Interviewer: What is the target?

Designer: An outer membrane and related peptidoglycan-associated (lipo)protein from Pseudomonadota, possibly just one domain of it. The site combines loops with parts of neighbouring helices.

Interviewer: The target's sequence is: MITVHFSADALFGFDQATLRPEAIRELDDFLNQIRNTQFERIRVVGHTDRLGSEAYNLDLSQRRAQAVSAYLVRGGVPATSVSSTGAGESSPVTAPGDCRGNRATPSLIACLQPDRRVEVEVEARRLAAP

Our 75-residue minibinder starts as: LRLNLNLDRAADRRIFSAYYAQVMEQVEARGVDSAEVDRLADLYYAMDQGRRLSDAEQQEAQALLEKFYAEYVEQ

How do they meet?

Designer: The binder's first two helices and adjoining loops gather around target Arg103 to Ile109, also reaching Phe14 and Asp49 to Tyr56. All structures and effects here are a model's predictions, plausible but never measured.

Interviewer: Each round changes the parent, the best design so far. What does Ala41→Glu do?

Designer: It is expected to reduce affinity. Ala41, in helix 2, rests against target Arg103, and the variant cannot be placed with confidence. Glutamate suits arginine in charge but may not fit here.

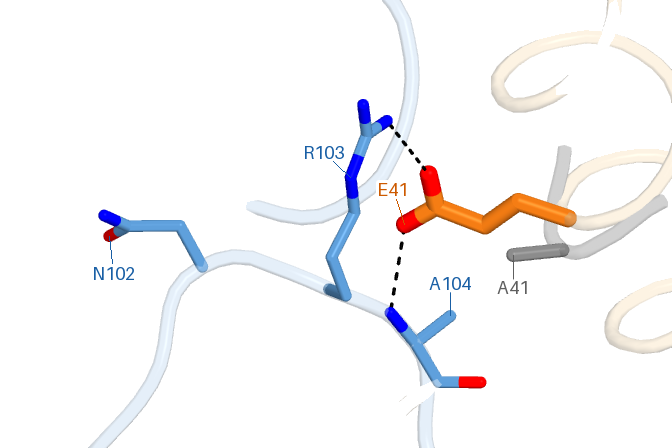
Ala41→Glu beside target Asn102, Arg103 and Ala104, with the old side chain gray, the new orange and target residues blue. Throughout, dashed lines are the polar contacts of just the one model drawn; the text follows the consensus of the predictions, so the two can differ.

Interviewer: And Tyr45→Ile?

Designer: That underperforms in silico. From helix 2, Tyr45 hydrogen-bonds to target Asp49 and the Leu51 backbone, while lying against Gly52, Ala104 and Ile109. Isoleucine lacks both the hydroxyl and the reach, which may explain why no reliable pose emerges.

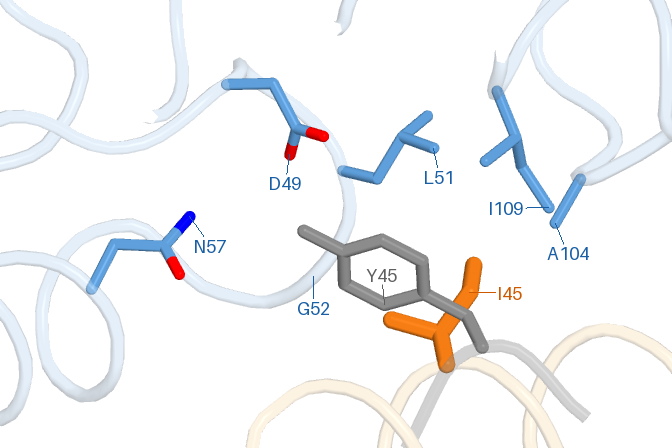
Tyr45→Ile among target Asp49, Leu51, Gly52, Asn57, Ala104 and Ile109.

Interviewer: What about Ala21→Tyr?

Designer: It is expected to hurt. Ala21, in helix 1, only grazes target Pro106. With tyrosine the binding arrangement becomes uncertain, perhaps because the ring crowds that spot.

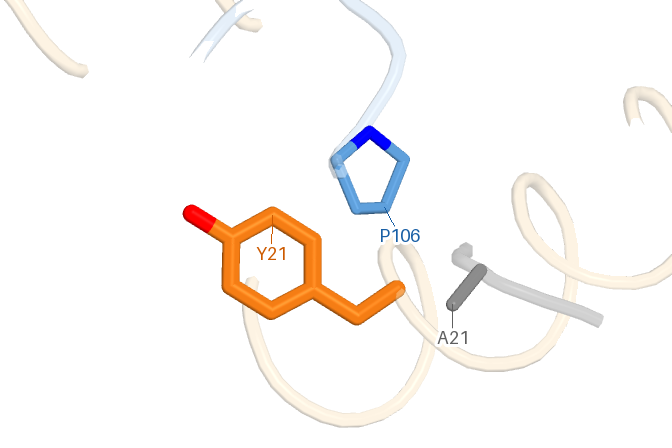
Ala21→Tyr near target Pro106.

Interviewer: How does Arg52→Asn fare?

Designer: It is predicted to be harmful. This loop arginine leans on target Phe14, and the variant has no dependable pose. Shorter asparagine may be unable to reach the ring.

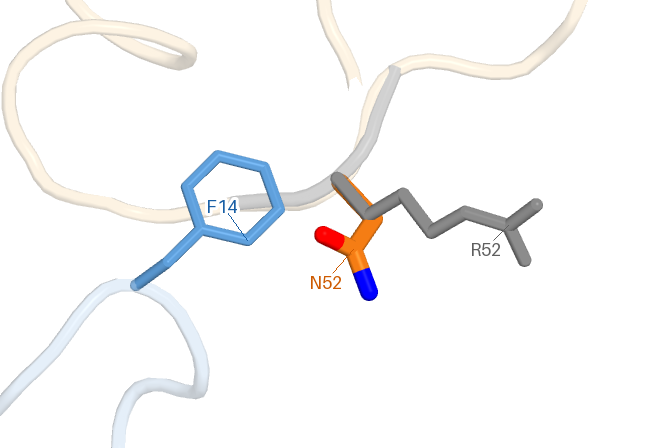
Arg52→Asn near target Phe14, with the variant laid onto the earlier design's pose.

Interviewer: Gln49→Leu?

Designer: Affinity is expected to fall. Gln49, in helix 2, only brushes target Gln16, Arg64, Ile109 and Arg116. Leucine leaves the placement in doubt, possibly because these largely polar surroundings suit an amide better.

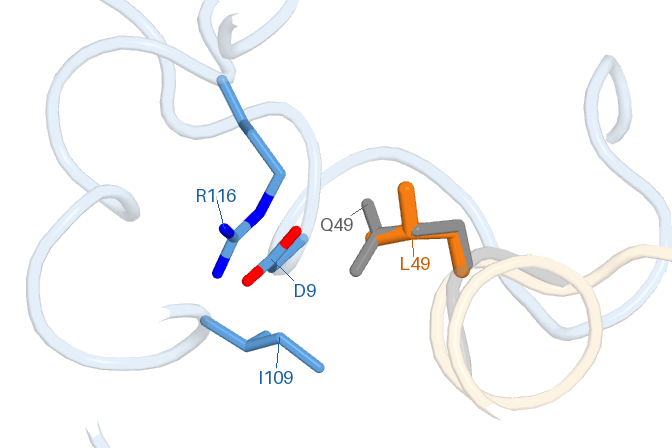
Gln49→Leu near target Asp9, Ile109 and Arg116, with the variant laid onto the earlier design's pose.

Interviewer: What happens with Asp48→Trp?

Designer: It is expected to enhance affinity greatly, and becomes the parent. Asp48, in helix 2, hardly reaches target Ile109, whereas tryptophan settles against Ile109 and Arg116. A broad ring plausibly suits both the hydrophobic isoleucine and arginine's flat charged end.

The wider interface shifts too. Binder Glu28 trades its salt bridge with target Arg103 for hydrogen bonds to Thr105 and Ser107. Binder Gln49 now meets target Tyr56, and Tyr45 loses its bond to the Leu51 backbone.

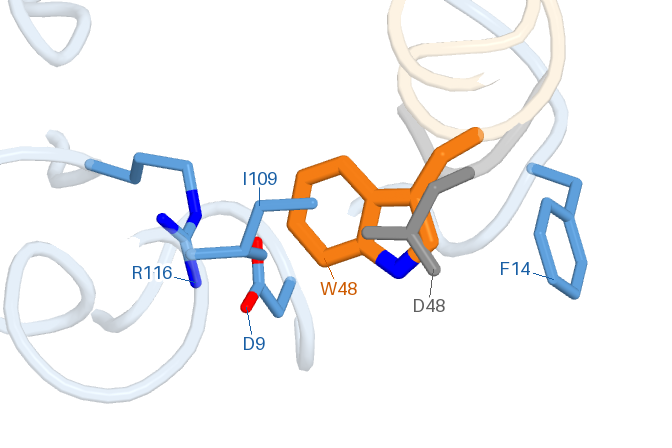
Asp48→Trp with target Asp9, Phe14, Ile109 and Arg116.

Interviewer: On that parent, what does Asp38→Gln do?

Designer: The change is expected to hurt. Asp38, in helix 2, forms a salt bridge with target Arg103, while neutral glutamine merely skims Asn102 and Arg103. Binder Glu28 also loses its hydrogen bonds, so the cost may extend beyond the missing charge.

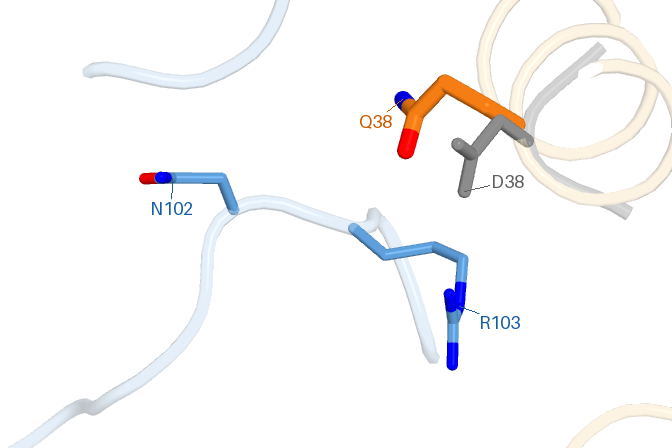
Asp38→Gln beside target Asn102 and Arg103.

Interviewer: And Val37→Asp?

Designer: It underperforms the parent in silico. Valine, in helix 2, sits against target Arg103, and aspartate scarcely touches it. Binder Asp33 gains a salt bridge to that arginine, but position 37 seems to serve better as a nonpolar support.

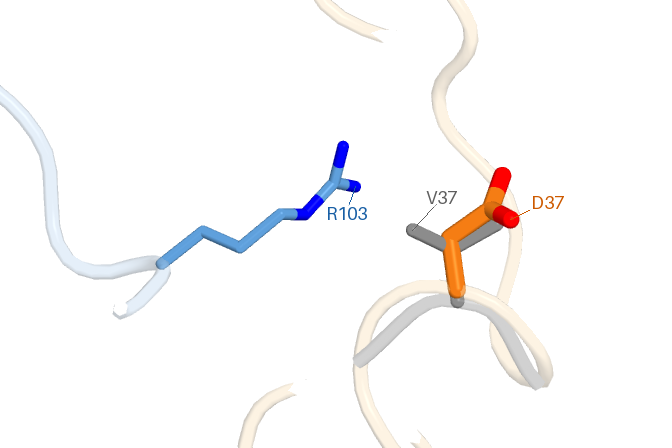
Val37→Asp beside target Arg103.

Interviewer: What comes of Ala21→Ile?

Designer: The prediction is that it is harmful. Isoleucine makes fuller contact with target Pro106 than alanine does, but binder Tyr20 loses its own contact there. Together with the tyrosine variant, this suggests position 21 is better kept small.

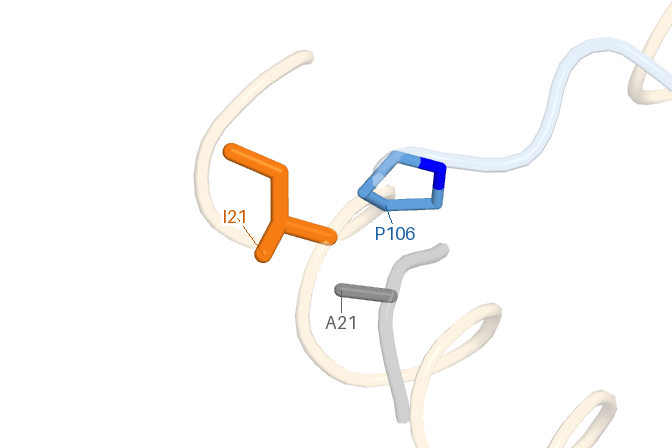
Ala21→Ile beside target Pro106.

Interviewer: Arg52→Glu?

Designer: It is predicted to be harmless, with no gain, so arginine stays. In this parent, neither residue holds a lasting contact with the target. The asparagine change was made when Arg52 still met target Phe14, which may explain the difference.

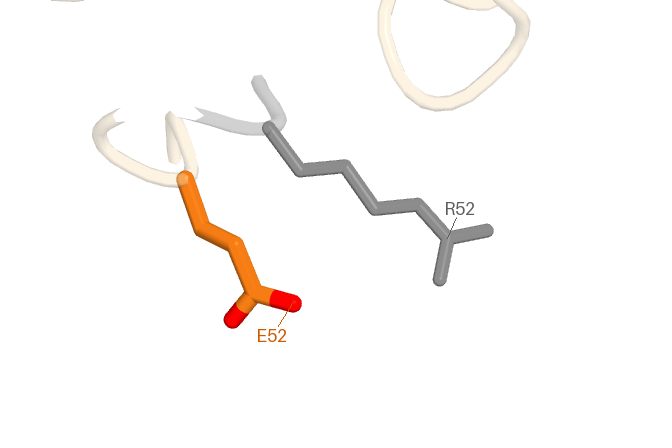
Arg52→Glu, with no target residue close enough to draw.

Interviewer: How about Val32→Leu?

Designer: Affinity is expected to stay about the same, and valine remains. This loop position hydrogen-bonds to target Arg103 through its backbone, which leucine does equally well. A new salt bridge from binder Asp33 to Arg103 brings no clear benefit.

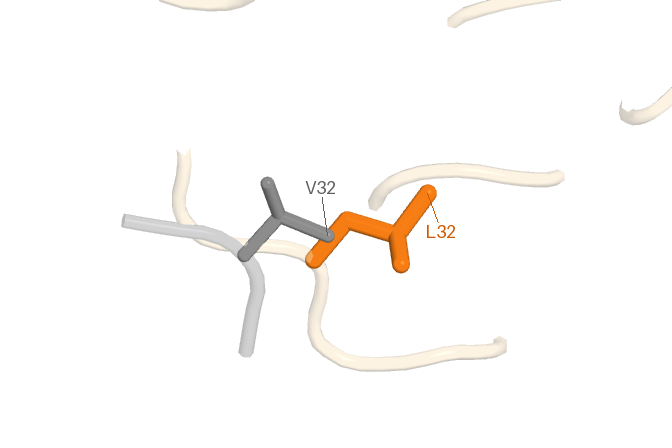
Val32→Leu, with no target residue close enough to draw.

Interviewer: And Gln49→Glu?

Designer: That is expected to reduce affinity. In this parent, Gln49 lies against target Tyr56 and Leu60 and hydrogen-bonds to Asn57. Glutamate keeps only the Tyr56 contact. Like leucine, it has no side-chain hydrogen-bond donor, so the amide may be what matters.

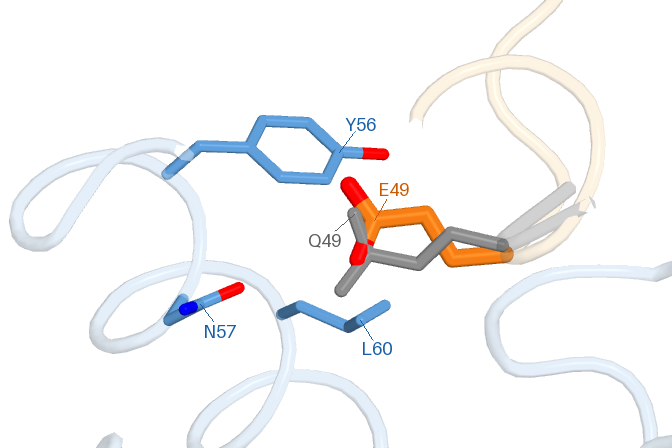
Gln49→Glu beside target Tyr56, Asn57 and Leu60.

Interviewer: What does Arg14→Glu do?

Designer: It outperforms the parent in silico and is carried forward. Neither residue at this helix 1 position consistently touches the target, so contacts do not explain the gain. An effect on overall charge or on the helix is only a guess.

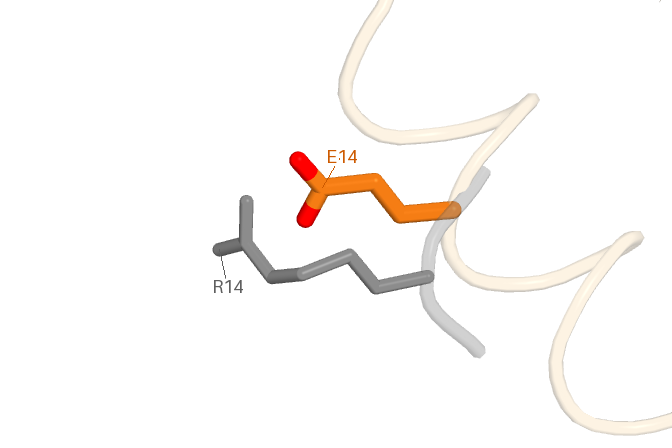
Arg14→Glu, with no target residue close enough to draw.

Interviewer: What about Ala41→Leu?

Designer: It is expected to hurt badly. Alanine's contact with target Arg103 gives way to a complex the model cannot settle. Since both charged glutamate and nonpolar leucine do worse here, size is the likely problem.

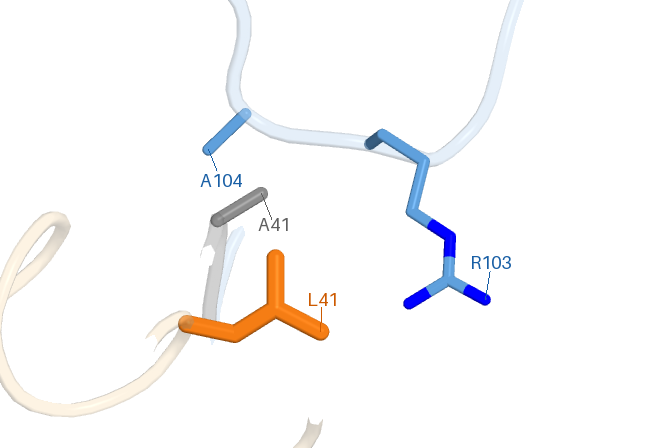
Ala41→Leu beside target Arg103 and Ala104.

Interviewer: Glu28→Thr?

Designer: The change is predicted to be harmless, though no improvement, and is not kept. Glu28, in helix 1, hydrogen-bonds to target Thr105 and Ser107, while threonine only just reaches Thr105. Those bonds apparently add little, perhaps because water can replace them.

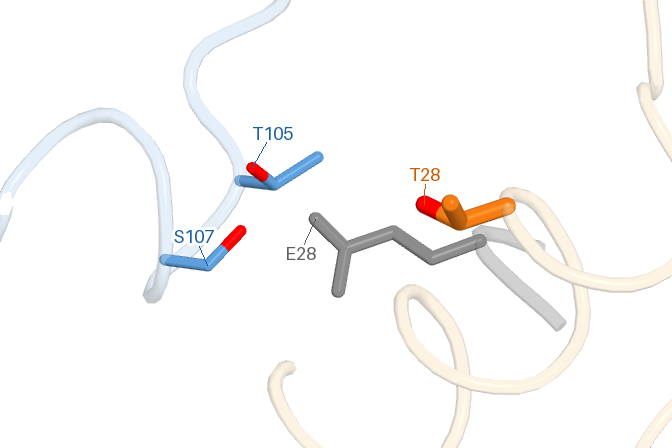
Glu28→Thr near target Thr105 and Ser107.

Interviewer: And Tyr20→Pro?

Designer: It is expected to reduce affinity sharply. Tyr20 hydrogen-bonds to the backbone of target Ala104 and rests on Pro106. Proline keeps neither contact and probably distorts helix 1. Binder Met24 also leaves target Thr105, and new contacts from binder Ser17, Glu25 and Glu28 do not compensate.

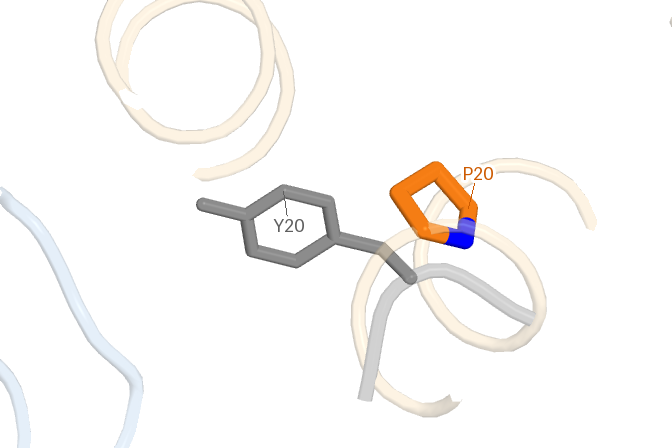
Tyr20→Pro, with the old binder laid onto the new pose and no target residue close enough to draw.

Interviewer: Which design is best overall?

Designer: The one carrying Arg14→Glu + Asp48→Trp, which far outperforms the start in silico and has a confidently predicted interface. Its sequence is: LRLNLNLDRAADREIFSAYYAQVMEQVEARGVDSAEVDRLADLYYAMWQGRRLSDAEQQEAQALLEKFYAEYVEQ

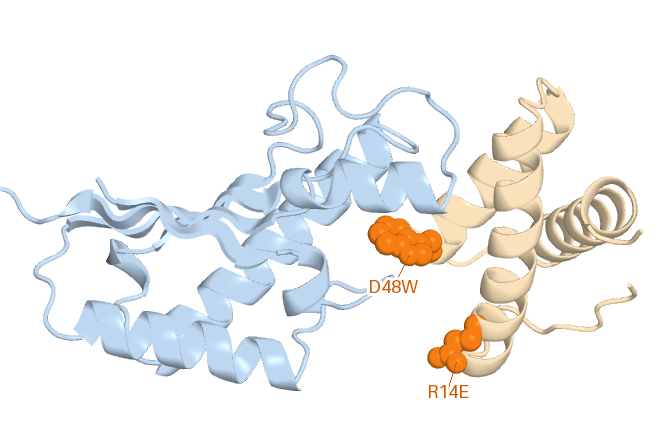
The final complex, with the target pale blue, the binder pale orange and the side chains that differ from the start as orange spheres.

Interviewer: So what does this target want from a binder?

Designer: The predictions favor aromatic anchors: Trp48 against target Ile109 and Arg116, Tyr45 reaching Asp49, and Tyr20 at Ala104 and Pro106. Around target Arg103, they favor an acid at binder position 38, a nonpolar residue at 37 and little alanine at 41. Position 49 prefers glutamine's neutral amide, facing target Tyr56, Asn57 and Leu60. Away from the interface, glutamate is preferred to arginine at 14, while 28, 32 and, in the later pose, 52 allow some variation.

They argue against bulk at 21 or 41, proline at 20, and placing an acid near Arg103 on the strength of charge alone.